# Minibinder edits against the phenylpyruvate tautomerase PptA

The target was PptA, a bacterial phenylpyruvate tautomerase of the 4-oxalocrotonate tautomerase family.

Target sequence: MPLARIETRRVWAPEQVQAIIEAIYQAQREALKVPEDDRQIRFYSLPPEHFHVPPGKSENYTLVEITLFAGRSVDAKRALYSAIVRNLGALGIAANDVLVVVHEAPLENWGIRGGQAACDVELGFRLDV

Starting 67-residue minibinder: DDSFFALFDAFMKPAKNMSPSERREQLQNMMNLILALIRSAIERGDKERAAQLFKLYLELKRIREEQ

In silico complex, binder last:
Amino acid sequence: MPLARIETRRVWAPEQVQAIIEAIYQAQREALKVPEDDRQIRFYSLPPEHFHVPPGKSENYTLVEITLFAGRSVDAKRALYSAIVRNLGALGIAANDVLVVVHEAPLENWGIRGGQAACDVELGFRLDV
Amino acid sequence: DDSFFALFDAFMKPAKNMSPSERREQLQNMMNLILALIRSAIERGDKERAAQLFKLYLELKRIREEQ
């Protein structure tokens, strides 16, 4: 159930956008053991004047925000960050141009399956990995 | 099309000052990502795109074997 939001400060060609989305998805699969096809990823290109960055970042700066159910181990998060940087690196995005931020929310803060709190339903997967 | 060529070009350009072992690892990471893109194309029934990606995969494999 990870939710990913990808924000870039340049326009990428459509196939590059799909590859970036795939890179994030595969990183989630590897690090978080998410079910196959649990793909909830949004991609946004912003003009540079609407996306200011610190000195030393390039036009390829990429912000990845991922919202998770609370309870993932620190090791899973470390693996997630490493996999994202590796996969985006395969696409020519330098490690210094990648920022990953994780937002955790407890189960009661998720409205799922037609308006049910996630704490009230059977999820069918492990959260403590 | 222009979008596919942009992706192809990104994969085919070596990183500056990369060691041979770093290049082999980069090629493996690229090949793994292309396999995922191929699976995605097959799942949506885009046989033409899957075939294009497979040709790219084979070319990267050949290059890696030369490293």

The site comprised two helical stretches of the target, Pro14 to Gln26 and Arg86 to Leu91, with adjoining loop residues. All structures and outcomes here were computed by a predictive model, not measured in an assay.

Initially, the binder's first helix lay against target Pro14, Glu15, Gln16 and Leu91. Its second helix covered target Ala19, Glu22, Ala23, Gln26, Arg86, Ala90 and Leu91. Each mutant was made from, and compared with, the running best, beginning with this design.

## P14R and A36G

P14R with A36G was predicted to improve binding. In the binder's first helix, Pro14 had made no steady contact, whereas Arg14 hydrogen-bonded to the backbone of target Ala90. In the second helix, Ala36 had rested against target Glu22 and Gln26, which Gly36 only grazed. Arginine's long reach to a backbone carbonyl may have helped, although neither edit was tested alone. This mutant became the running best.

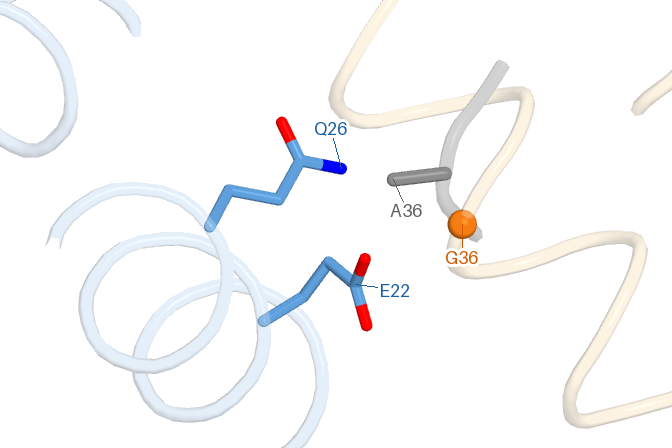
A36G beside target Glu22 and Gln26, with the old side chain gray, the new one orange and target residues blue. Only one of the repeated predictions is pictured each time, with dashes for its possible hydrogen bonds; the text goes by what most predictions agree on, which may be fewer bonds.

## L33I and R49H

Combining L33I and R49H was predicted to improve binding, and both were carried forward. Binder Leu33, in the second helix, had contacted target Glu22, Ala23 and Leu91; Ile33 exchanged Ala23 for Ala19 and Asn87. Binder Met30 also gained contact with target Leu91. In the third helix, His49 gave up the salt bridge from Arg49 to target Glu15, suggesting that this charge pair was dispensable and that nonpolar fit mattered more.

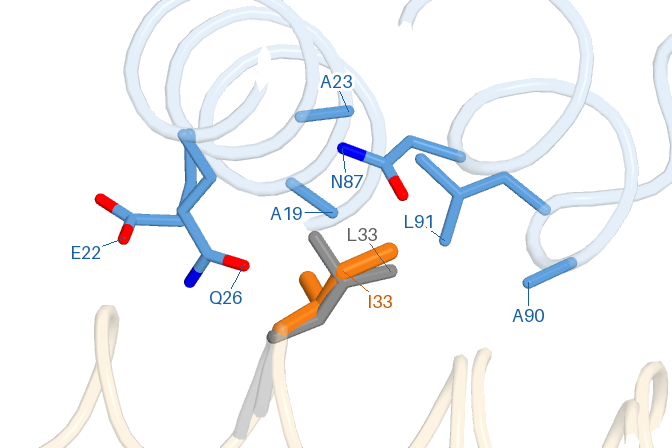
L33I among target Ala19, Glu22, Ala23, Asn87 and Leu91.

## R14W and N29E

The mutant carrying R14W and N29E was predicted to impair binding severely and was discarded. Binder Trp14 lay against target Gly89 and Gly92 but lacked arginine's hydrogen bond to Ala90. Binder Glu29 added a salt bridge to target Arg86, which Asn29 had simply touched. That exposed charge pair apparently could not offset the lost hydrogen bond and a lost contact between binder Met30 and target Leu91.

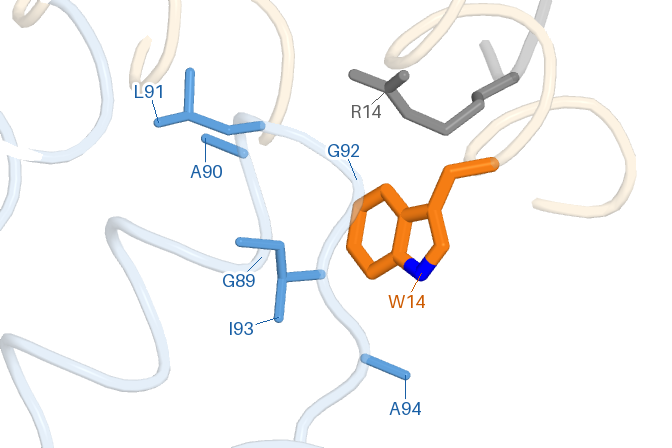
R14W near target Gly89, Ala90, Leu91 and Gly92.

## R14G, R39D and R44Y

Together, R14G, R39D and R44Y were predicted to impair binding greatly. No reliable complex emerged, and the mutant was dropped. Binder Gly14 had no side chain to reach target Ala90, and glycine can destabilize a helix. Binder Arg39 had lacked steady contacts and Arg44 had only brushed target Gln18, making position 14 a plausible but unproven cause.

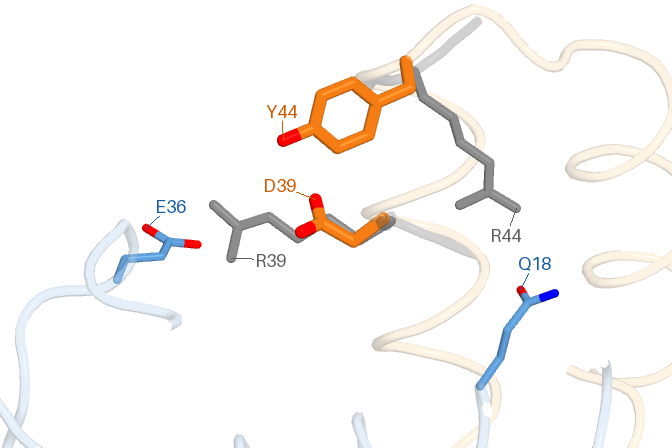
R39D and R44Y laid onto the earlier pose, with target Gln18 and Glu36.

## S3K and G36F

A large impairment of binding was predicted for S3K with G36F, which were not kept. The binder adopted a different pose. Its Lys3 met target Gln18, whereas Ser3 had skimmed Glu15, and its Phe36 covered target Glu22, Ala23, Asn87, Ala90 and Leu91. Much of that surface had belonged to binder Ile33, suggesting that the ring did not fit glycine's former place.

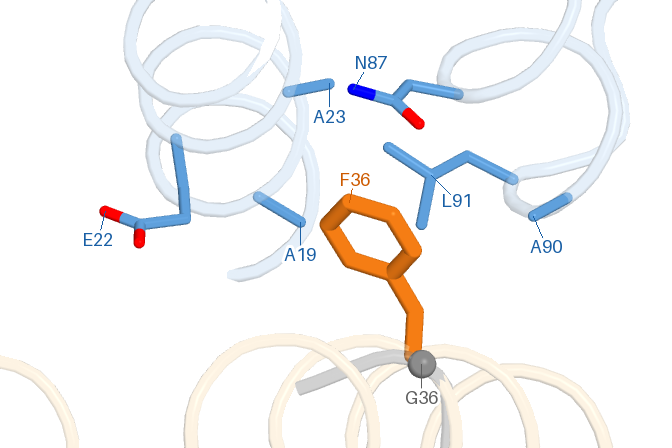
G36F with the old binder laid onto the new pose, near target Glu22, Ala23, Asn87, Ala90 and Leu91.

## Q26F, M30W and L37R

Q26F, M30W and L37R, all in the second helix, were predicted to impair binding sharply. The mutant could not be placed with confidence and was set aside. Binder Gln26 had hydrogen-bonded to the backbone of target Ala90, Met30 had touched target Leu91, and Leu37 had covered target Gln18, Ala19 and Glu22. Added bulk or a partly buried charge could each have disrupted this face.

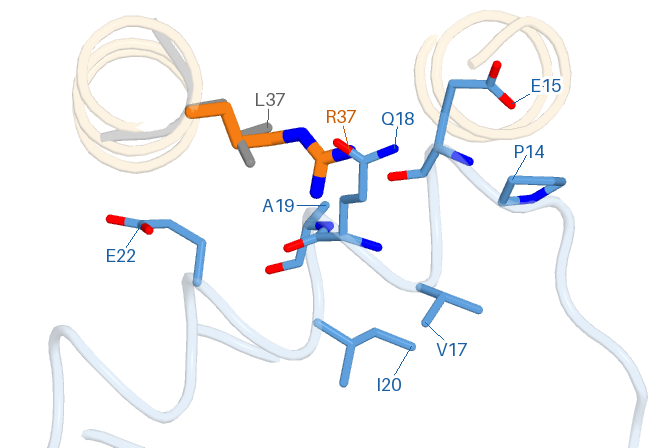
L37R laid onto the earlier pose, near target Glu15, Gln18, Ala19 and Glu22.

## L7F and Q26H

L7F paired with Q26H was predicted to impair binding, so the running best stood. In the first helix, binder Phe7 contacted target Trp12, Gln16, Ala19 and Leu91, where Leu7 had made only glancing contacts. Binder His26 lost glutamine's hydrogen bond to target Ala90, and binder Asp1 came near the like charge of target Glu15. Broader aromatic contact was not enough, but the contacts did not single out a cause.

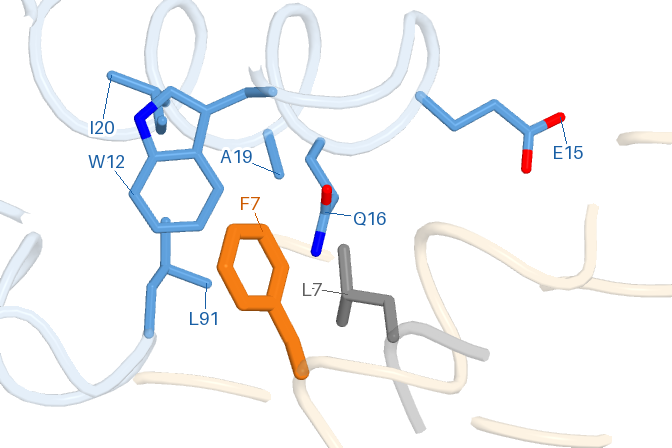
L7F among target Trp12, Gln16, Ala19 and Leu91.

## D2G and I33Q

With D2G and I33Q, the edits were predicted to impair binding heavily and were rejected. The model found no convincing arrangement. Binder Asp2, in the N-terminal loop, had scarcely reached target Glu15, whereas Ile33 had been central. A polar amide probably suited the surface around target Ala19 and Leu91 poorly.

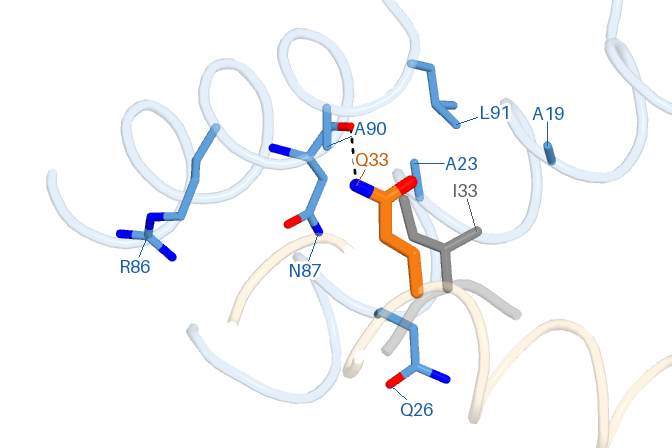
I33Q near target Ala19, Ala23, Asn87 and Leu91.

## S3Y and I33A

S3Y and I33A were also predicted to impair binding severely. This mutant lacked a dependable pose and was not retained. Alanine preserved the nonpolar character of binder position 33 but was probably too short to span target Ala19, Glu22, Asn87 and Leu91. Bulky Tyr3, replacing a serine at the edge of target Glu15, may also have contributed.

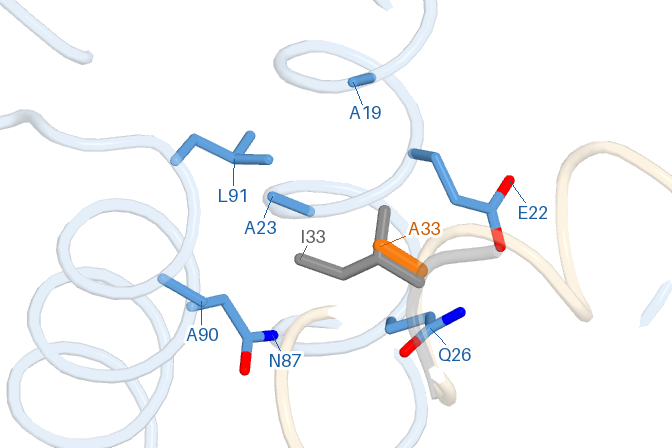
I33A laid onto the earlier pose, with target Ala19, Glu22, Asn87 and Leu91.

## L37F and R39L

The prediction for L37F with R39L was a marked impairment of binding. The complex was too uncertain to interpret, and neither edit was kept. Because binder Arg39 had no steady partner, the likelier explanation was that a rigid ring could not replace Leu37 against target Gln18, Ala19 and Glu22.

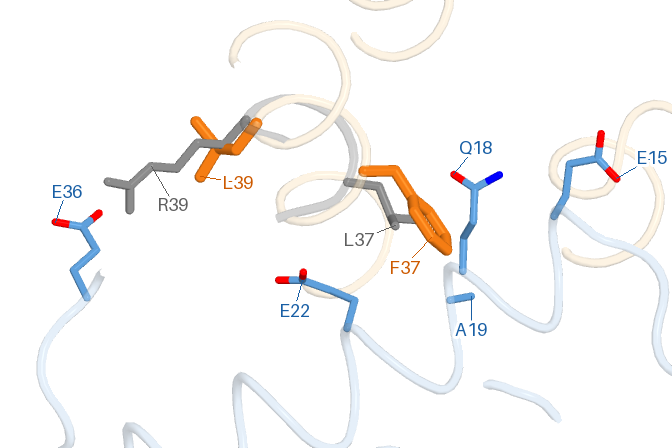
L37F and R39L laid onto the earlier pose, with target Gln18, Ala19, Glu22 and Glu36.

## D1K and S3N

D1K and S3N were predicted to leave binding essentially unchanged, and the running best remained. Binder Asp1 had grazed target Glu15, but Lys1 formed no steady contact despite its complementary charge. Binder Asn3 sat more fully against that glutamate than serine had. The binder's exposed end seemed to tolerate these polar replacements.

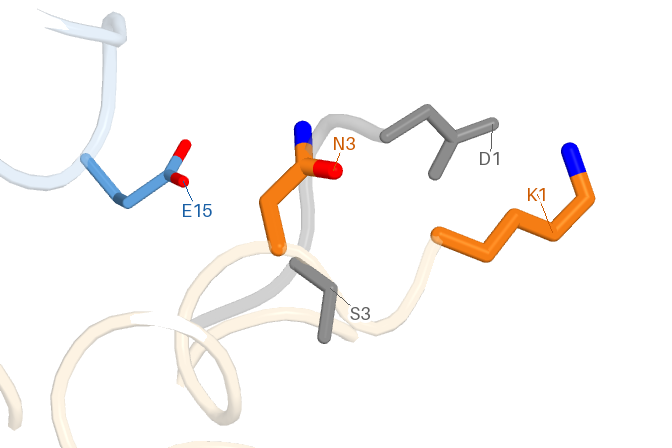
S3N and D1K near target Glu15.

## D1N, S3T and L37I

The set D1N, S3T and L37I was predicted to impair binding and was dropped. Binder Asn1 lost its faint contact with target Glu15, Thr3 brushed it as serine had, and Ile37 kept leucine's partners. Binder Glu43 approached the like-charged target Glu36. These small differences did not clearly explain the outcome.

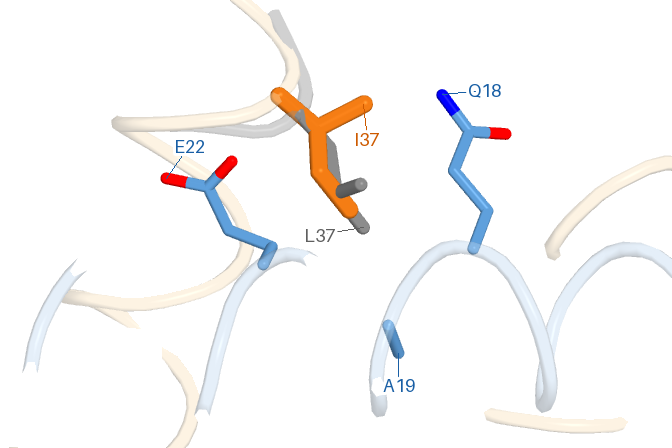
L37I against target Gln18, Ala19 and Glu22.

## N29T, L37Y and R39Y

N29T, L37Y and R39Y were predicted to impair binding substantially and went no further. Binder Thr29 extended its contacts from target Arg86 to Asn87 and Ala90, while Tyr39, like arginine, found no steady partner. Binder Tyr37 hydrogen-bonded to target Glu15 but left Ala19 and Glu22. The new bond may have been a poor exchange for leucine's fit.

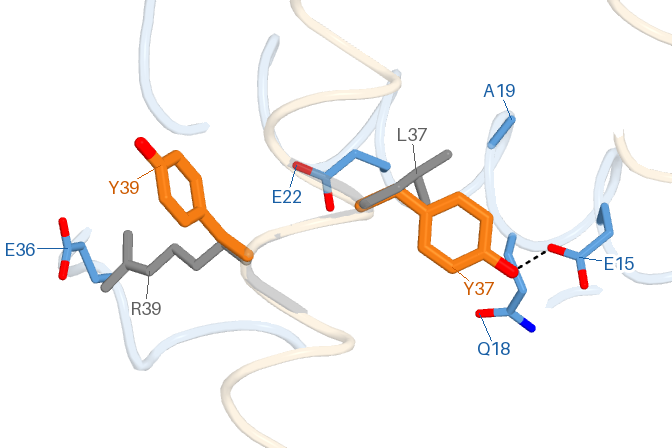
L37Y and R39Y with target Glu15, Gln18, Ala19, Glu22 and Glu36.

## F4R, R14L and L37K

Introducing F4R, R14L and L37K was predicted to impair binding drastically. No trustworthy pose resulted, and the mutant was discarded. Binder Phe4 had lain against target Glu15, Leu14 could not reproduce arginine's hydrogen bond to target Ala90, and Lys37 replaced a nonpolar contact with a charge. Offering positive charges to nearby target glutamates apparently did not compensate.

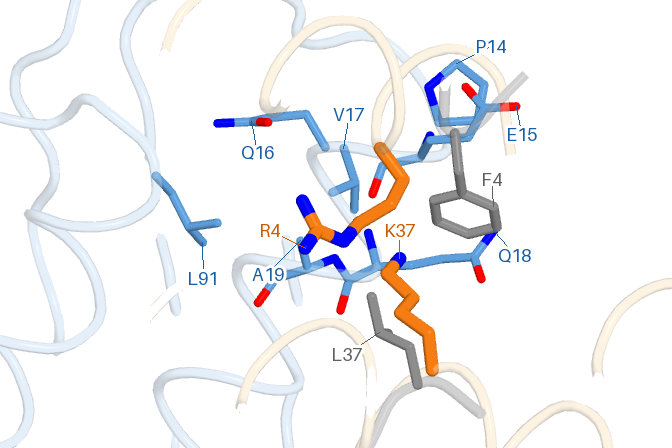
L37K and F4R laid onto the earlier pose, near target Glu15, Gln18 and Ala19.

## G36R and R39H

For G36R with R39H, the model predicted a large impairment of binding, so neither was adopted. Binder Arg36 pressed against target Glu22 and Gln26, which glycine had hardly reached, but also approached target Arg29. His39 remained without a steady partner. Binder Met30 lost target Leu91, and binder Asn32 lost a backbone hydrogen bond with target Gln26. Crowding and charge repulsion were plausible causes.

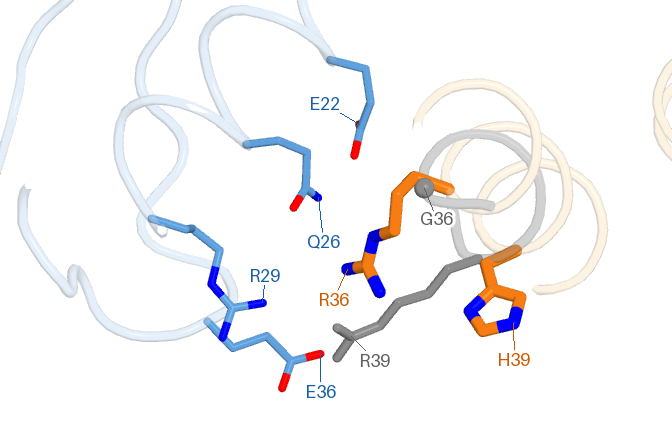
G36R and R39H with target Glu22, Gln26, Arg29 and Glu36.

## Q26S, N29A and N32T

Q26S, N29A and N32T were predicted to improve binding, giving a new running best. Binder Ser26 gave up glutamine's hydrogen bond to target Ala90, and Ala29 touched target Asn87 as well as Arg86. Binder Thr32 rested against target Gln26 in place of asparagine's backbone hydrogen bond. Farther away, binder Ser3 gained hydrogen bonds to the backbone of target Glu15 and Gln16. Smaller side chains may have let the binder settle differently, though no edit was isolated.

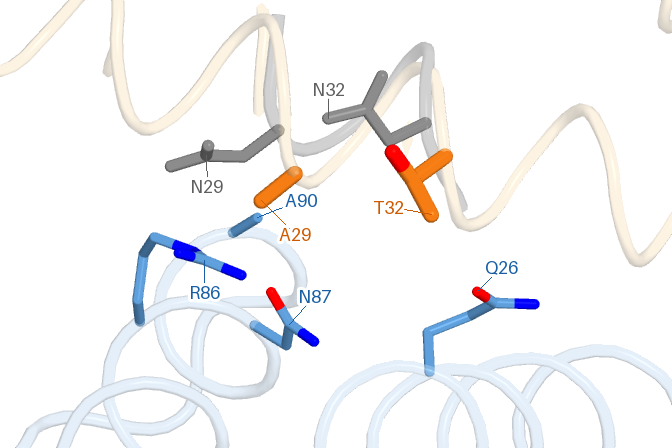
N29A and N32T beside target Gln26, Arg86, Asn87 and Ala90.

## S3K, F11I and M30W

The combination of S3K, F11I and M30W was predicted to impair binding strongly and was rejected. Binder Lys3 lost serine's hydrogen bonds, and Ile11 lost phenylalanine's contact with target Ala90. Binder Trp30 kept methionine's partners, target Ala90 and Leu91, and hydrogen-bonded to the Ala90 backbone. Neither this nor a salt bridge from binder Arg39 to target Glu36 appeared to make up for the loosened first helix.

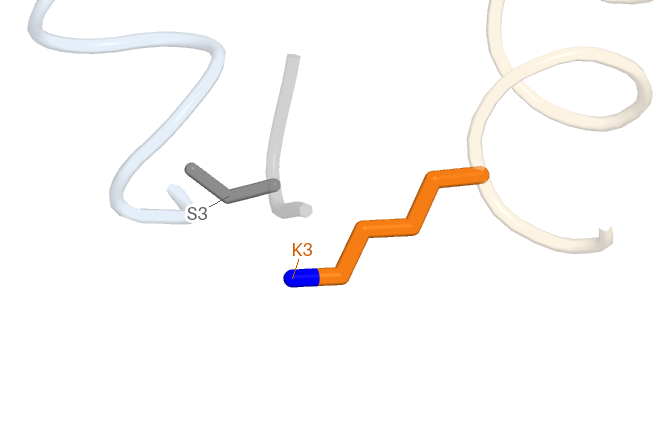
S3K with the old binder laid onto the new pose, where no target residue was close enough to draw.

## A6V and F11L

A6V with F11L was predicted to impair binding, leaving the running best in place. Binder Val6 lost alanine's light contact with target Gln16, and Leu11 only skimmed target Ala90, which phenylalanine had reached well. Binder Ser3 also lost its hydrogen bonds to the backbone of target Glu15 and Gln16. The first helix may have needed the original residues to sit closely.

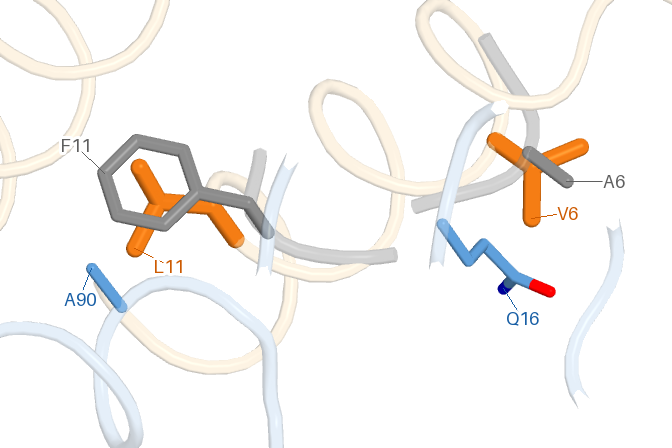
F11L and A6V with target Gln16 and Ala90.

## The final design

The best design overall carried P14R, Q26S, N29A, N32T, L33I, A36G and R49H. It was predicted to bind far better than the starting design, with a confidently modelled interface in which binder His49 now hydrogen-bonded to target Glu15.

Final sequence: DDSFFALFDAFMKRAKNMSPSERRESLQAMMTIILGLIRSAIERGDKEHAAQLFKLYLELKRIREEQ

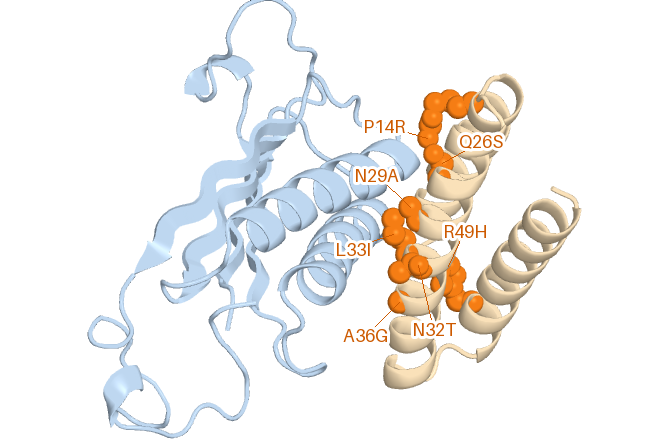
The final complex, with the target pale blue, the binder pale orange and side chains that differ from the start as orange spheres.

## What this target wants

Because edits came in groups, preferences at single positions remain inferences. The predictions favored a medium-sized aliphatic core on the binder: Ile33 between target Ala19, Ala23 and Leu91, Leu37 against target Gln18 and Ala19, and Met30 against target Ala90 and Leu91. Every mutant that replaced Leu37 fared worse, even with isoleucine.

Around that core, they favored binder Phe11 against target Ala90, Arg14 donating a hydrogen bond to the Ala90 backbone, and a small polar residue such as Ser3 beside target Glu15 and Gln16. Compact side chains suited binder positions 26, 29, 32 and 36.

The predictions argued against bulk at binder positions 3, 30 and 36, a polar or very short residue at 33, and rings or charges at 37. New salt bridges did not rescue mutants that lost other contacts, so close fit and hydrogen bonds to the target backbone appeared to be the better priorities.